User: The target is a bacterial amidohydrolase-related domain-containing protein.

Target sequence: MRYFDINAWLGEWPFRSLRDNTPDALIARLERAGIGSAAVSQIEGMFHRHPQPANEKLAVAVAPHPDKLVPIATINPRFPKWEVDLTRCQEDLGMRGVRLFPQYHDYPVDGPEGRRVIGACRERGLPVFIPHRVEDVRQRNWMDPGRVVDLNQVANVISSEPEATVVIPNARSLASTPLLNRREIRDQSWYFDLSLAEVHYVLHQSVDRMTDLAEFIEQGGEQHLLFGTHAPFSYPSAARVKSAVLPVNAETLEDICYNRAAQILGL

Starting nanobody, numbered sequentially along the chain: DVQLVESGGGLVQPGGSLRLSCAASESKTKDMLIAWYRQGPGEQRELVAVILNEDLIKYADSVKGRFTISRDNAKNMVYLLMSNLRPEDTAVYYCNRGSGGPWGQGTQVTVSS

Predicted structure:
């Protein structure tokens, strides 16, 4: 089984120290968990109005590992001339997708700014990543200004951009998600990753099976799943354990763990 | 996808110099991140140098002080000037955008007396 991590990070988190947040260290940590490659974004971009210097740093940082690290740009659609930055990220910096931080860049994801950047990504054939959260609420520093991104707003923007590919890392409670329950978007190209799903199964010894993911899959949600770890915020082994017990056939598991991410990123 | 073409390899004696060239076949390399890699016999491909702009250049430790990566926007070219060549620099050299994608055929550099 090959594993592609759709949801990994480089750089510094200002609210706590992260281990293994450099390219070599992250790769070594992922490889110890049997994960051969990852999509990565530079953490610092979410804290800058102009994230482009973080994107440039990322592009240089992944260059030693061109077959293992796939860079995902940070774009702030509130920054003037963000379209120039987007074009440069795709054409000059080799970025294979765009990550948005509506909560850190202070805009509603289904407002004019969010719709414009998501439309621009669709036109370019770039997947857009909209993390539901960055730090889990159980580890979130009181000074961290980031709130969860409202999944109803995400559903609104997916509905308005039916040909866009939207990845939503770090969601929880997938079986009750507004995305799966909205019939008009049910079959569109939106995806959750495993990173923060089923936190209780991973952390609590008295929970001996995954119920949320099982219910989500039973509702036909398996086509909307991707493997992801949220490393280095989280331990990659947690996502590996979840993947090992998913109630899916071997072909679907290969799609979740590798093939779907490879198609989304054009690998 | 931008397709990049390498040239300028050859046979050279130890201590000699070569300049490798990297060109895009149908697009400009201006402002594009370009990296040189090399792969020796039975070895993994490794980074040699990367350039984004004059302020963002990085070299592998094994080539620092001997190799220089540079960009000529007027000629739409990225170069790798290799000086004081050693037998262990023998490899196929590739240029690439640094984020995967298609690899060219490369250009062979052979350092032998």
């Amino acid at each position: 089984m090959r594993y592609f991590d759709i949801n990994a990070w480089l750089g510094e988190w200002p609210f706590r120290s992260l281990r293994d947040n450099t390219p070599d260290a992250l790769i070594a940590r992922l490889e110890r968990a049997g994960i051969g490659s990852a999509a990565v974004s530079q953490i610092e971009g979410m804290f800058h109005r102009h994230p482009q210097p973080a994107n440039e740093k990322l592009a240089v940082a992944v260059a030693p590992h061109p077959d293992k690290l796939v860079p995902i740009a940070t774009i702030n659609p509130r920054f003037p001339k963000w379209e120039v930055d987007l074009t440069r990220c795709q054409e000059d910096l080799g970025m294979r997708g765009v990550r948005l931080f509506p909560q850190y860049h202070d805009y509603p994801v289904d407002g004019p700014e969010g719709r414009r950047v998501i439309g621009a990504c669709r036109e370019r054939g770039l997947p857009v990543f909209i993390p539901h959260r960055v730090e889990d609420v159980r580890q979130r520093n009181w000074m961290d200004p980031g709130r969860v991104v409202d999944l109803n707003q995400v559903a609104n923007v997916i509905s308005s951009e039916p040909e866009a590919t939207v990845v939503i890392p770090n969601a929880r409670s997938l079986a009750s998600t507004p995305l799966l329950n909205r019939r008009e978007i049910r079959d569109q190209s939106w995806y959750f990753d495993l990173s923060l799903a089923e936190v209780h199964y991973v952390l609590h010894q008295s929970v001996d099976r995954m119920t949320d993911l099982a219910e989500f899959i039973e509702q036909g949600g398996e086509q909307h799943l991707l493997f992801g770890t949220h490393a280095p915020f989280s331990y990659p082994s947690a996502a590996r354990v979840k993947s090992a017990v998913l109630p899916v056939n071997a072909e679907t598991l290969e799609d979740i763990c590798y093939n779907r991410a490879a198609q989304i990123l054009g690998l | 996808d931008v397709q990049l073409v390498e040239s300028g390899g050859g046979l050279v004696q130890p201590g000699g110099s070569l300049r490798l060239s990297c060109a895009a076949s149908e697009s400009k390399t201006k402002d594009m991140l370009i990296a040189w890699y090399r792969q020796g016999p039975g070895e993994q491909r490794e980074l040699v140098a990367v350039i984004l702009n004059e302020d963002l250049i990085k070299y592998a430790d094994s080539v620092k002080g001997r190799f220089t990566i540079s960009r000529d926007n007027a000629k739409n070219m990225v170069y790798l000037l290799m000086s004081n060549l050693r037998p262990e620099d023998t490899a196929v050299y590739y240029c690439n955008r640094g984020s995967g994608g298609p690899w060219g055929q490369g250009t062979q550099v052979t350092v032998s007396s």

All structures and binding outcomes here come from computation, not measurement.

What does p.Asp31Phe/p.Met32Arg do to the nanobody?

Reply: It is predicted to bind far worse. In the starting CDR1, Asp31 makes a backbone hydrogen bond to target Arg88, and Met32 rests against target Asp92. The variant has no reliable pose, so its contacts cannot explain the drop.

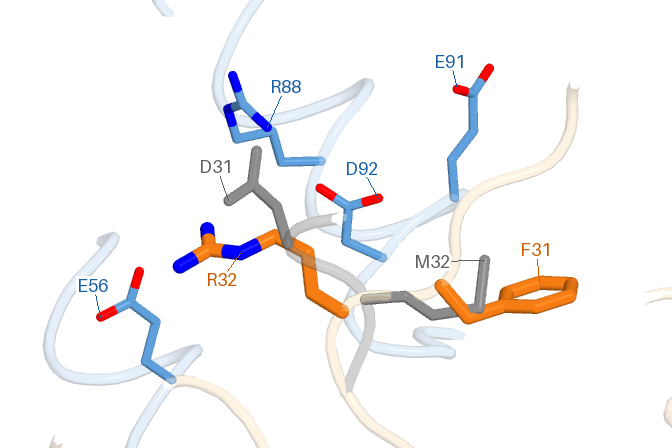
The p.Asp31Phe/p.Met32Arg site near target Arg88 and Asp92, with old side chains gray, new ones orange and target residues blue. In every panel, a dashed line is a polar contact in that particular model; the description keeps to bonds found in a majority of the models.

User: And p.Asp31Ser/p.Lys58Thr/p.Arg97Lys?

Reply: Predicted binding diminishes sharply, again without a dependable pose. Besides Asp31, this replaces CDR2 Lys58, which lies against target Val60, and CDR3 Arg97, which hydrogen-bonds to the backbone of target Gln90 and Glu91. Lysine keeps arginine's charge but offers fewer hydrogen-bond donors, which may matter.

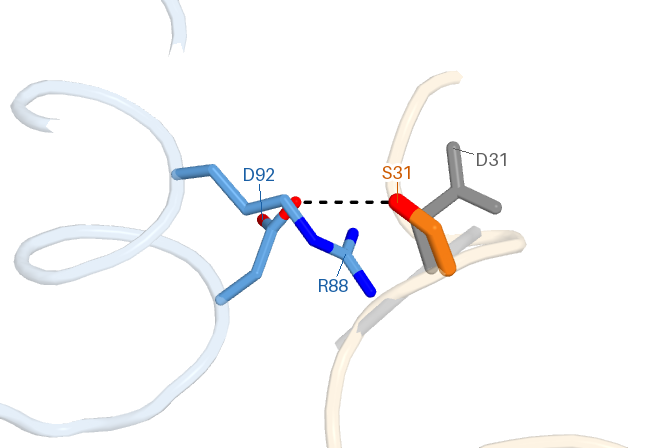
The p.Asp31Ser substitution with target Arg88 and Asp92.

User: What about p.Leu56Ile/p.Gly98Phe?

Reply: This is also predicted to bind much worse than the start. Binder Leu56 only grazes target Glu56, while binder Gly98 brushes target Val62, Ala63 and Pro66. An aromatic ring might crowd that spot, but the variant cannot be placed with confidence.

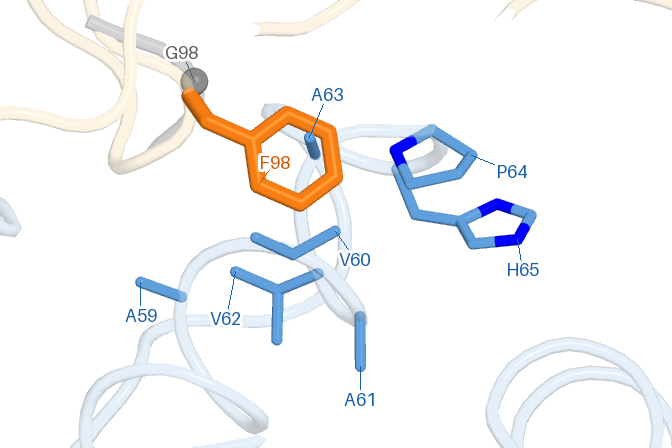
The p.Gly98Phe substitution laid onto the earlier pose, near target Val62 and Ala63.

User: How does p.Leu33Met/p.Leu52Val fare?

Reply: It is predicted to boost binding and becomes the current lead. Binder Met33 keeps leucine's backbone hydrogen bond with target Asp92 and its packing on Ala59, but trades Val60 for Leu93. Binder residue 52 leaves target Glu56 and Leu93 for Val60 and gains a backbone hydrogen bond to Arg88. Flexible methionine and compact valine may fit this hydrophobic patch better together.

Elsewhere, binder Leu56 reaches target Val60 and binder Asp1 forms a salt bridge with target Arg96, although binder Asp31 nears the like-charged target Asp92.

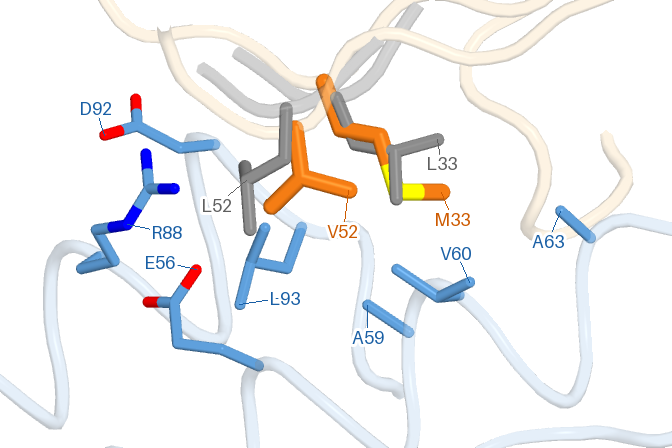
The p.Leu33Met/p.Leu52Val pair with target Ala59, Val60, Arg88 and Leu93.

User: On that lead, what does p.Val50Leu/p.Gly100Glu do?

Reply: It is predicted to bind worse. Binder Leu50 sits on target Ala63, as valine does. Binder residue 100 goes from skimming target Pro66 to a backbone hydrogen bond with it and packing on Leu267, but its carboxylate approaches target Asp67. That repulsion may contribute, as may binder Val52 losing target Val60 and Arg88.

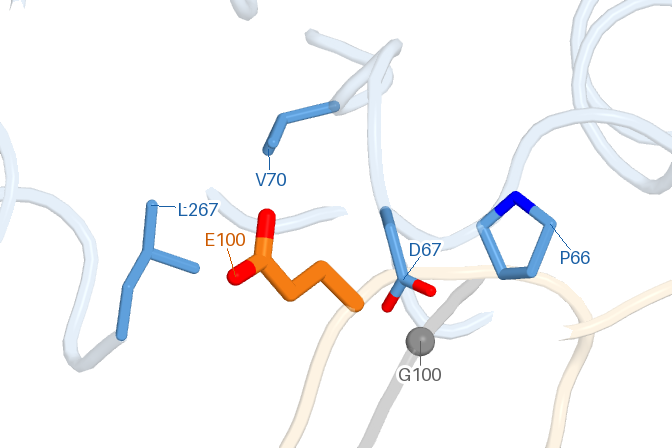
The p.Gly100Glu substitution with target Pro66, Asp67 and Leu267.

User: What happens with p.Val50Asp/p.Ser99Ile?

Reply: Binding is predicted to diminish greatly, and no trustworthy pose emerges. In the lead, Val50 covers target Ala63, while Ser99 nestles against target Pro71 and Gly94, hydrogen-bonding to the latter's backbone. Charge on a nonpolar contact or bulk in a snug site could each be costly.

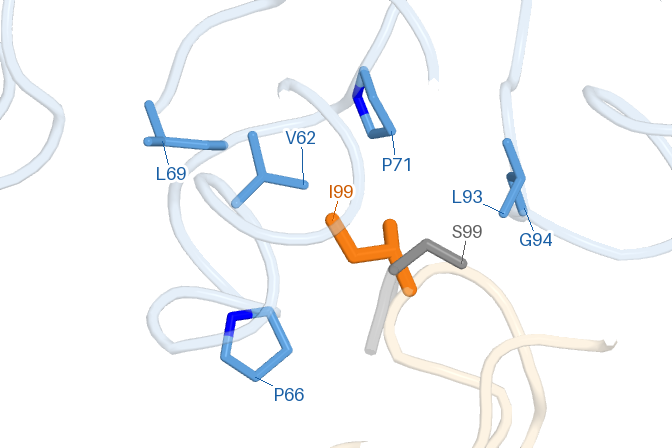
The p.Ser99Ile substitution with target Pro71, Leu93 and Gly94.

User: And p.Thr29Ser/p.Ser99Thr?

Reply: This variant is predicted to bind better and takes over as the current lead. Binder Thr29 has no stable contact, whereas Ser29 hydrogen-bonds to target Asp92. Binder Thr99 still touches target Gly94 but gives up the hydrogen bond and the Pro71 contact. Binder Asp1 loses its salt bridge, and binder Asp31 no longer sits close to target Asp92. The friendlier surroundings for that carboxylate plausibly outweigh the losses.

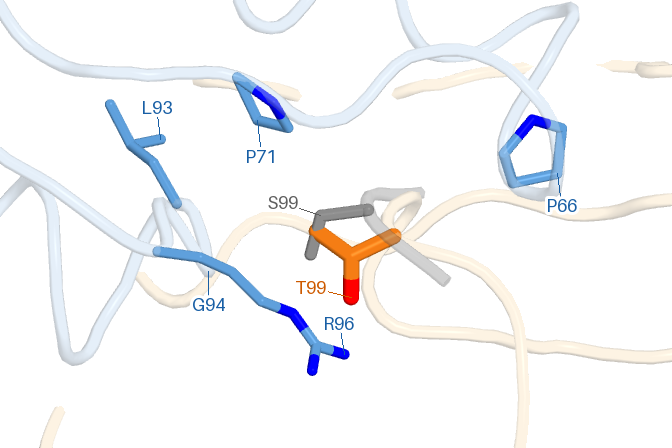
The p.Ser99Thr substitution with target Pro71, Gly94 and Arg96.

User: What comes of p.Met32Ile/p.Leu56Phe?

Reply: The prediction is for much worse binding. Binder residue 32 still meets target Asp92, and binder residue 56 keeps target Val60 while losing Glu56. So modest a change in contacts does not account for the drop.

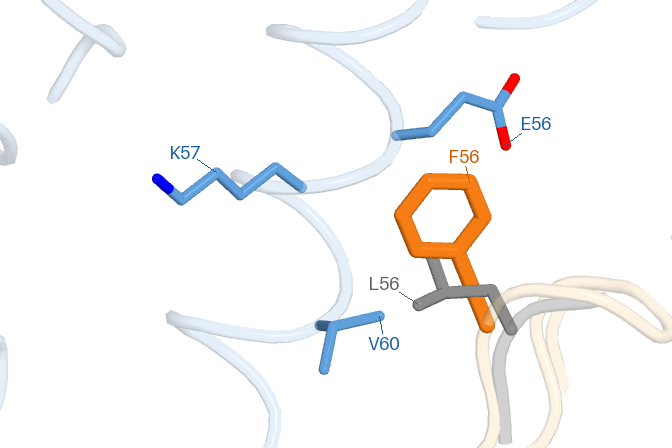
The p.Leu56Phe substitution with target Glu56 and Val60.

User: How about p.Gly98Leu/p.Thr99Lys?

Reply: It is predicted to bind far worse, with no credible pose. The lead's Gly98 lightly touches target Val62, Ala63 and Pro66, and its Thr99 lies on target Gly94. Larger side chains may not fit, and lysine could be repelled by target Arg96.

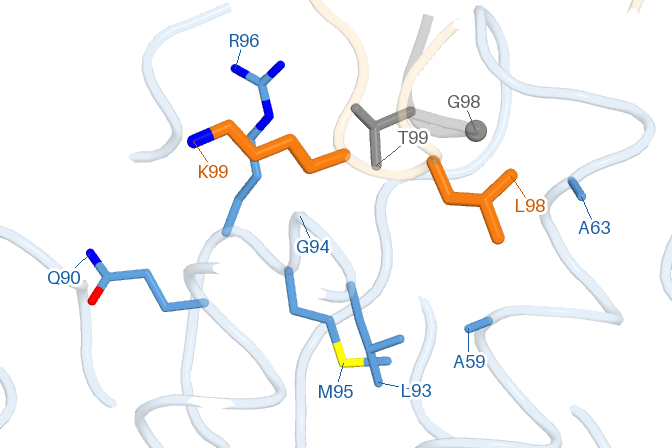
The p.Gly98Leu/p.Thr99Lys pair laid onto the earlier pose, near target Ala63, Gly94 and Arg96.

User: What does p.Thr99Ala/p.Gly100Met/p.Gly101Ser do?

Reply: It is predicted to boost binding, making it the current lead. Binder residue 99 shifts from target Gly94 to Pro71 and Arg96, with a backbone hydrogen bond to Arg96. Where both glycines make only glancing contact, binder Ser101 now hydrogen-bonds to target Arg96, and binder Met100 packs against target Phe4, Ser37, Asp67, Val70 and Leu267, with a backbone hydrogen bond to Pro66. Methionine seems suited to this partly hydrophobic pocket, lacking glutamate's charge conflict, though no substitution is isolated.

Binder Asp31 also gains a salt bridge with target Arg88, and binder Trp103 a hydrogen bond to target Asp67, while CDR2 sheds some packing.

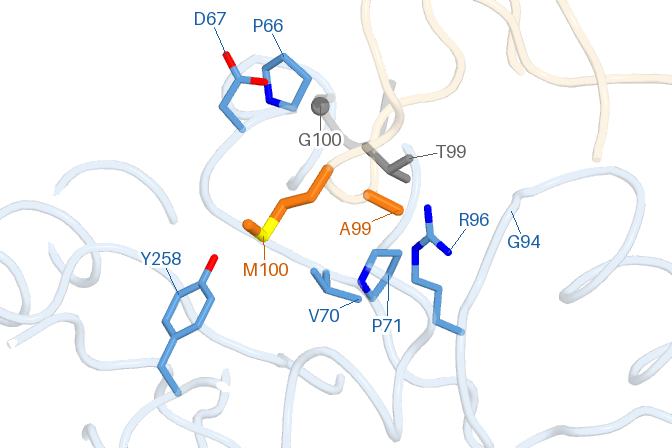
The p.Thr99Ala/p.Gly100Met pair, with the old binder laid onto the new pose, near target Pro66, Val70, Pro71 and Arg96.

User: And p.Lys28Arg/p.Asp31Gly/p.Gly98Asn?

Reply: A steep fall in binding is predicted. Binder residue 28 only brushes target Glu91 either way. Binder Gly31 keeps the backbone hydrogen bond to target Arg88 but cannot form the salt bridge. Binder Asn98 reaches target Pro71 and hydrogen-bonds to the Leu93 backbone, yet binder Met100 loses target Phe4, suggesting that CDR3 shifts.

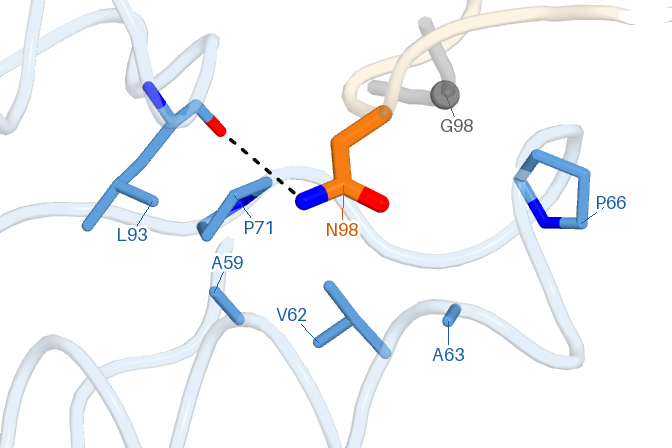
The p.Gly98Asn substitution with target Pro66, Pro71 and Leu93.

User: What about p.Met33Lys/p.Ala99Asp?

Reply: The pair is predicted to diminish binding. Binder Lys33 retains methionine's contacts and adds a hydrogen bond to the backbone of target Ala59. Binder Asp99 keeps its backbone hydrogen bond to target Arg96 but packs on Gly94 instead of Pro71 and Arg96. Despite new CDR2 contacts, binder Asp31 loses its salt bridge and binder Met100 loses target Phe4 and Ser37. Partly burying these charges may also cost something.

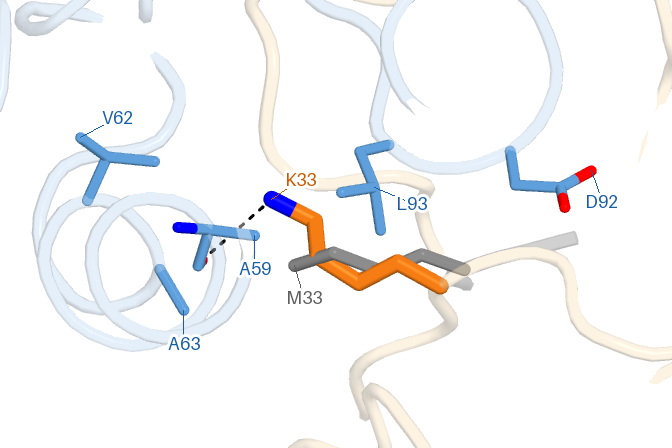
The p.Met33Lys substitution with target Ala59, Asp92 and Leu93.

User: How does p.Gly98Tyr/p.Ala99Glu do?

Reply: It is predicted to bind much worse, and its placement is uncertain. The lead's small residues, by target Pro66, Pro71 and Arg96, give way to a ring and a long acidic chain that may crowd the loop.

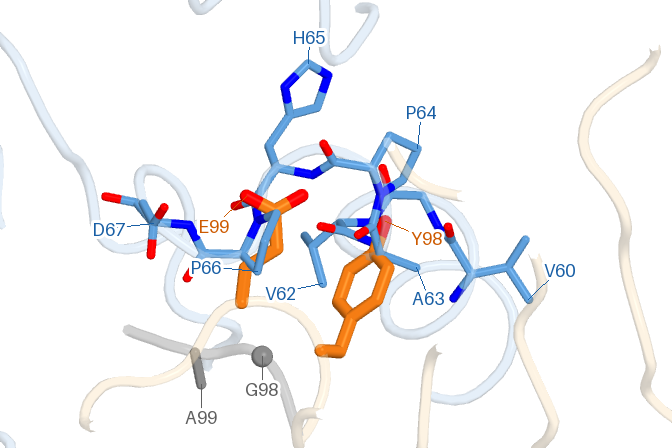
The p.Gly98Tyr/p.Ala99Glu pair laid onto the earlier pose, near target Ala63, Pro66 and Asp67.

User: And p.Val50Ile/p.Asn96Ser/p.Gly98Phe?

Reply: Here predicted binding diminishes steeply. Binder residue 50 loosens from target Ala63, and binder residue 96 loses its faint contact with target Pro66. Binder Phe98 finds target Leu93 and Gly94, but its neighbors rearrange: Ala99 stops packing on target Arg96 and Met100 leaves target Phe4. The salt bridge from binder Asp31 also disappears.

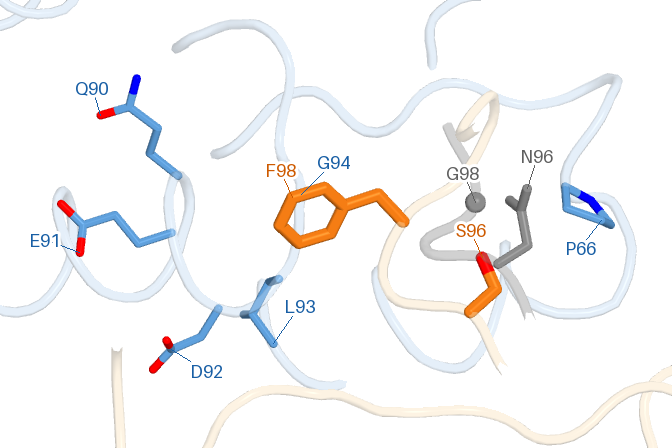
The p.Asn96Ser/p.Gly98Phe pair with target Pro66, Leu93 and Gly94.

User: What does p.Leu56Gln/p.Gly98Ala do?

Reply: It is predicted to bind far worse. Polar binder Gln56 gives up leucine's packing on target Val60 and merely grazes Glu56. Binder Ala98 touches target Gly94, while binder Asp31, Ala99 and Met100 suffer the same losses as in the previous variant. Even a methyl group at 98 may disturb the loop, though the glutamine could be responsible too.

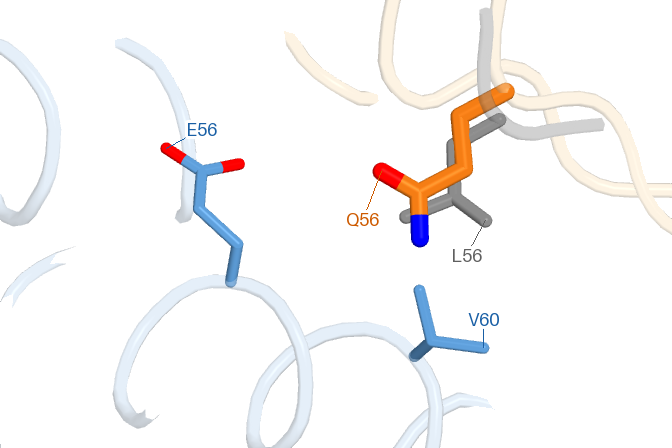
The p.Leu56Gln substitution with target Glu56 and Val60.

User: Which design is best overall, and what does this target want?

Reply: The best carries p.Thr29Ser/p.Leu33Met/p.Leu52Val/p.Ser99Ala/p.Gly100Met/p.Gly101Ser. It is predicted to bind far better than the start, with a confidently modelled interface.

Its sequence: DVQLVESGGGLVQPGGSLRLSCAASESKSKDMMIAWYRQGPGEQRELVAVIVNEDLIKYADSVKGRFTISRDNAKNMVYLLMSNLRPEDTAVYYCNRGAMSPWGQGTQVTVSS

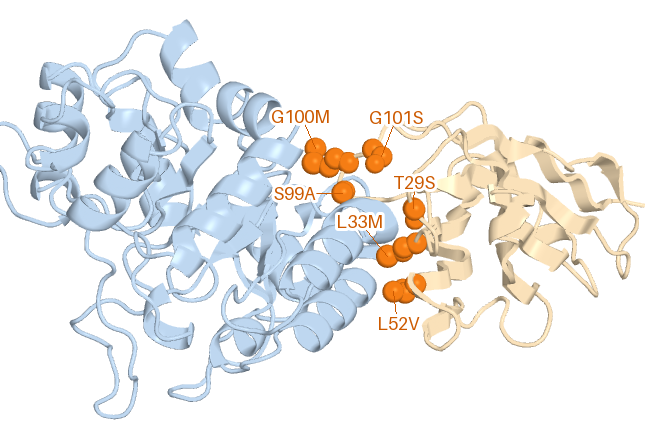
The final complex, with the target pale blue, the binder pale orange and side chains that differ from the start as orange spheres.

The predictions favor uncharged, nonpolar side chains at binder positions 33, 50 and 56, against target Ala59, Val60, Ala63 and Leu93, with a compact valine at 52. Binder Ser29 and Asp31 supply polar partners for target Asp92 and Arg88. Framework Tyr37, Leu47 and Trp103, never varied, cover the target from Ala63 to Asp67.

In CDR3, they favor Arg97 by the backbone of target Glu91, glycine at 98, a small neutral residue at 99, methionine at 100 reaching toward target Phe4, Val70 and Leu267, and serine at 101 for target Arg96.

They disfavor any side chain tried at binder position 98, bulk or charge at 99, an acid beside target Asp67, and replacing binder Met32, Val50 or Leu56 or losing Asp31. Because substitutions always come in groups, each single-position preference remains an inference.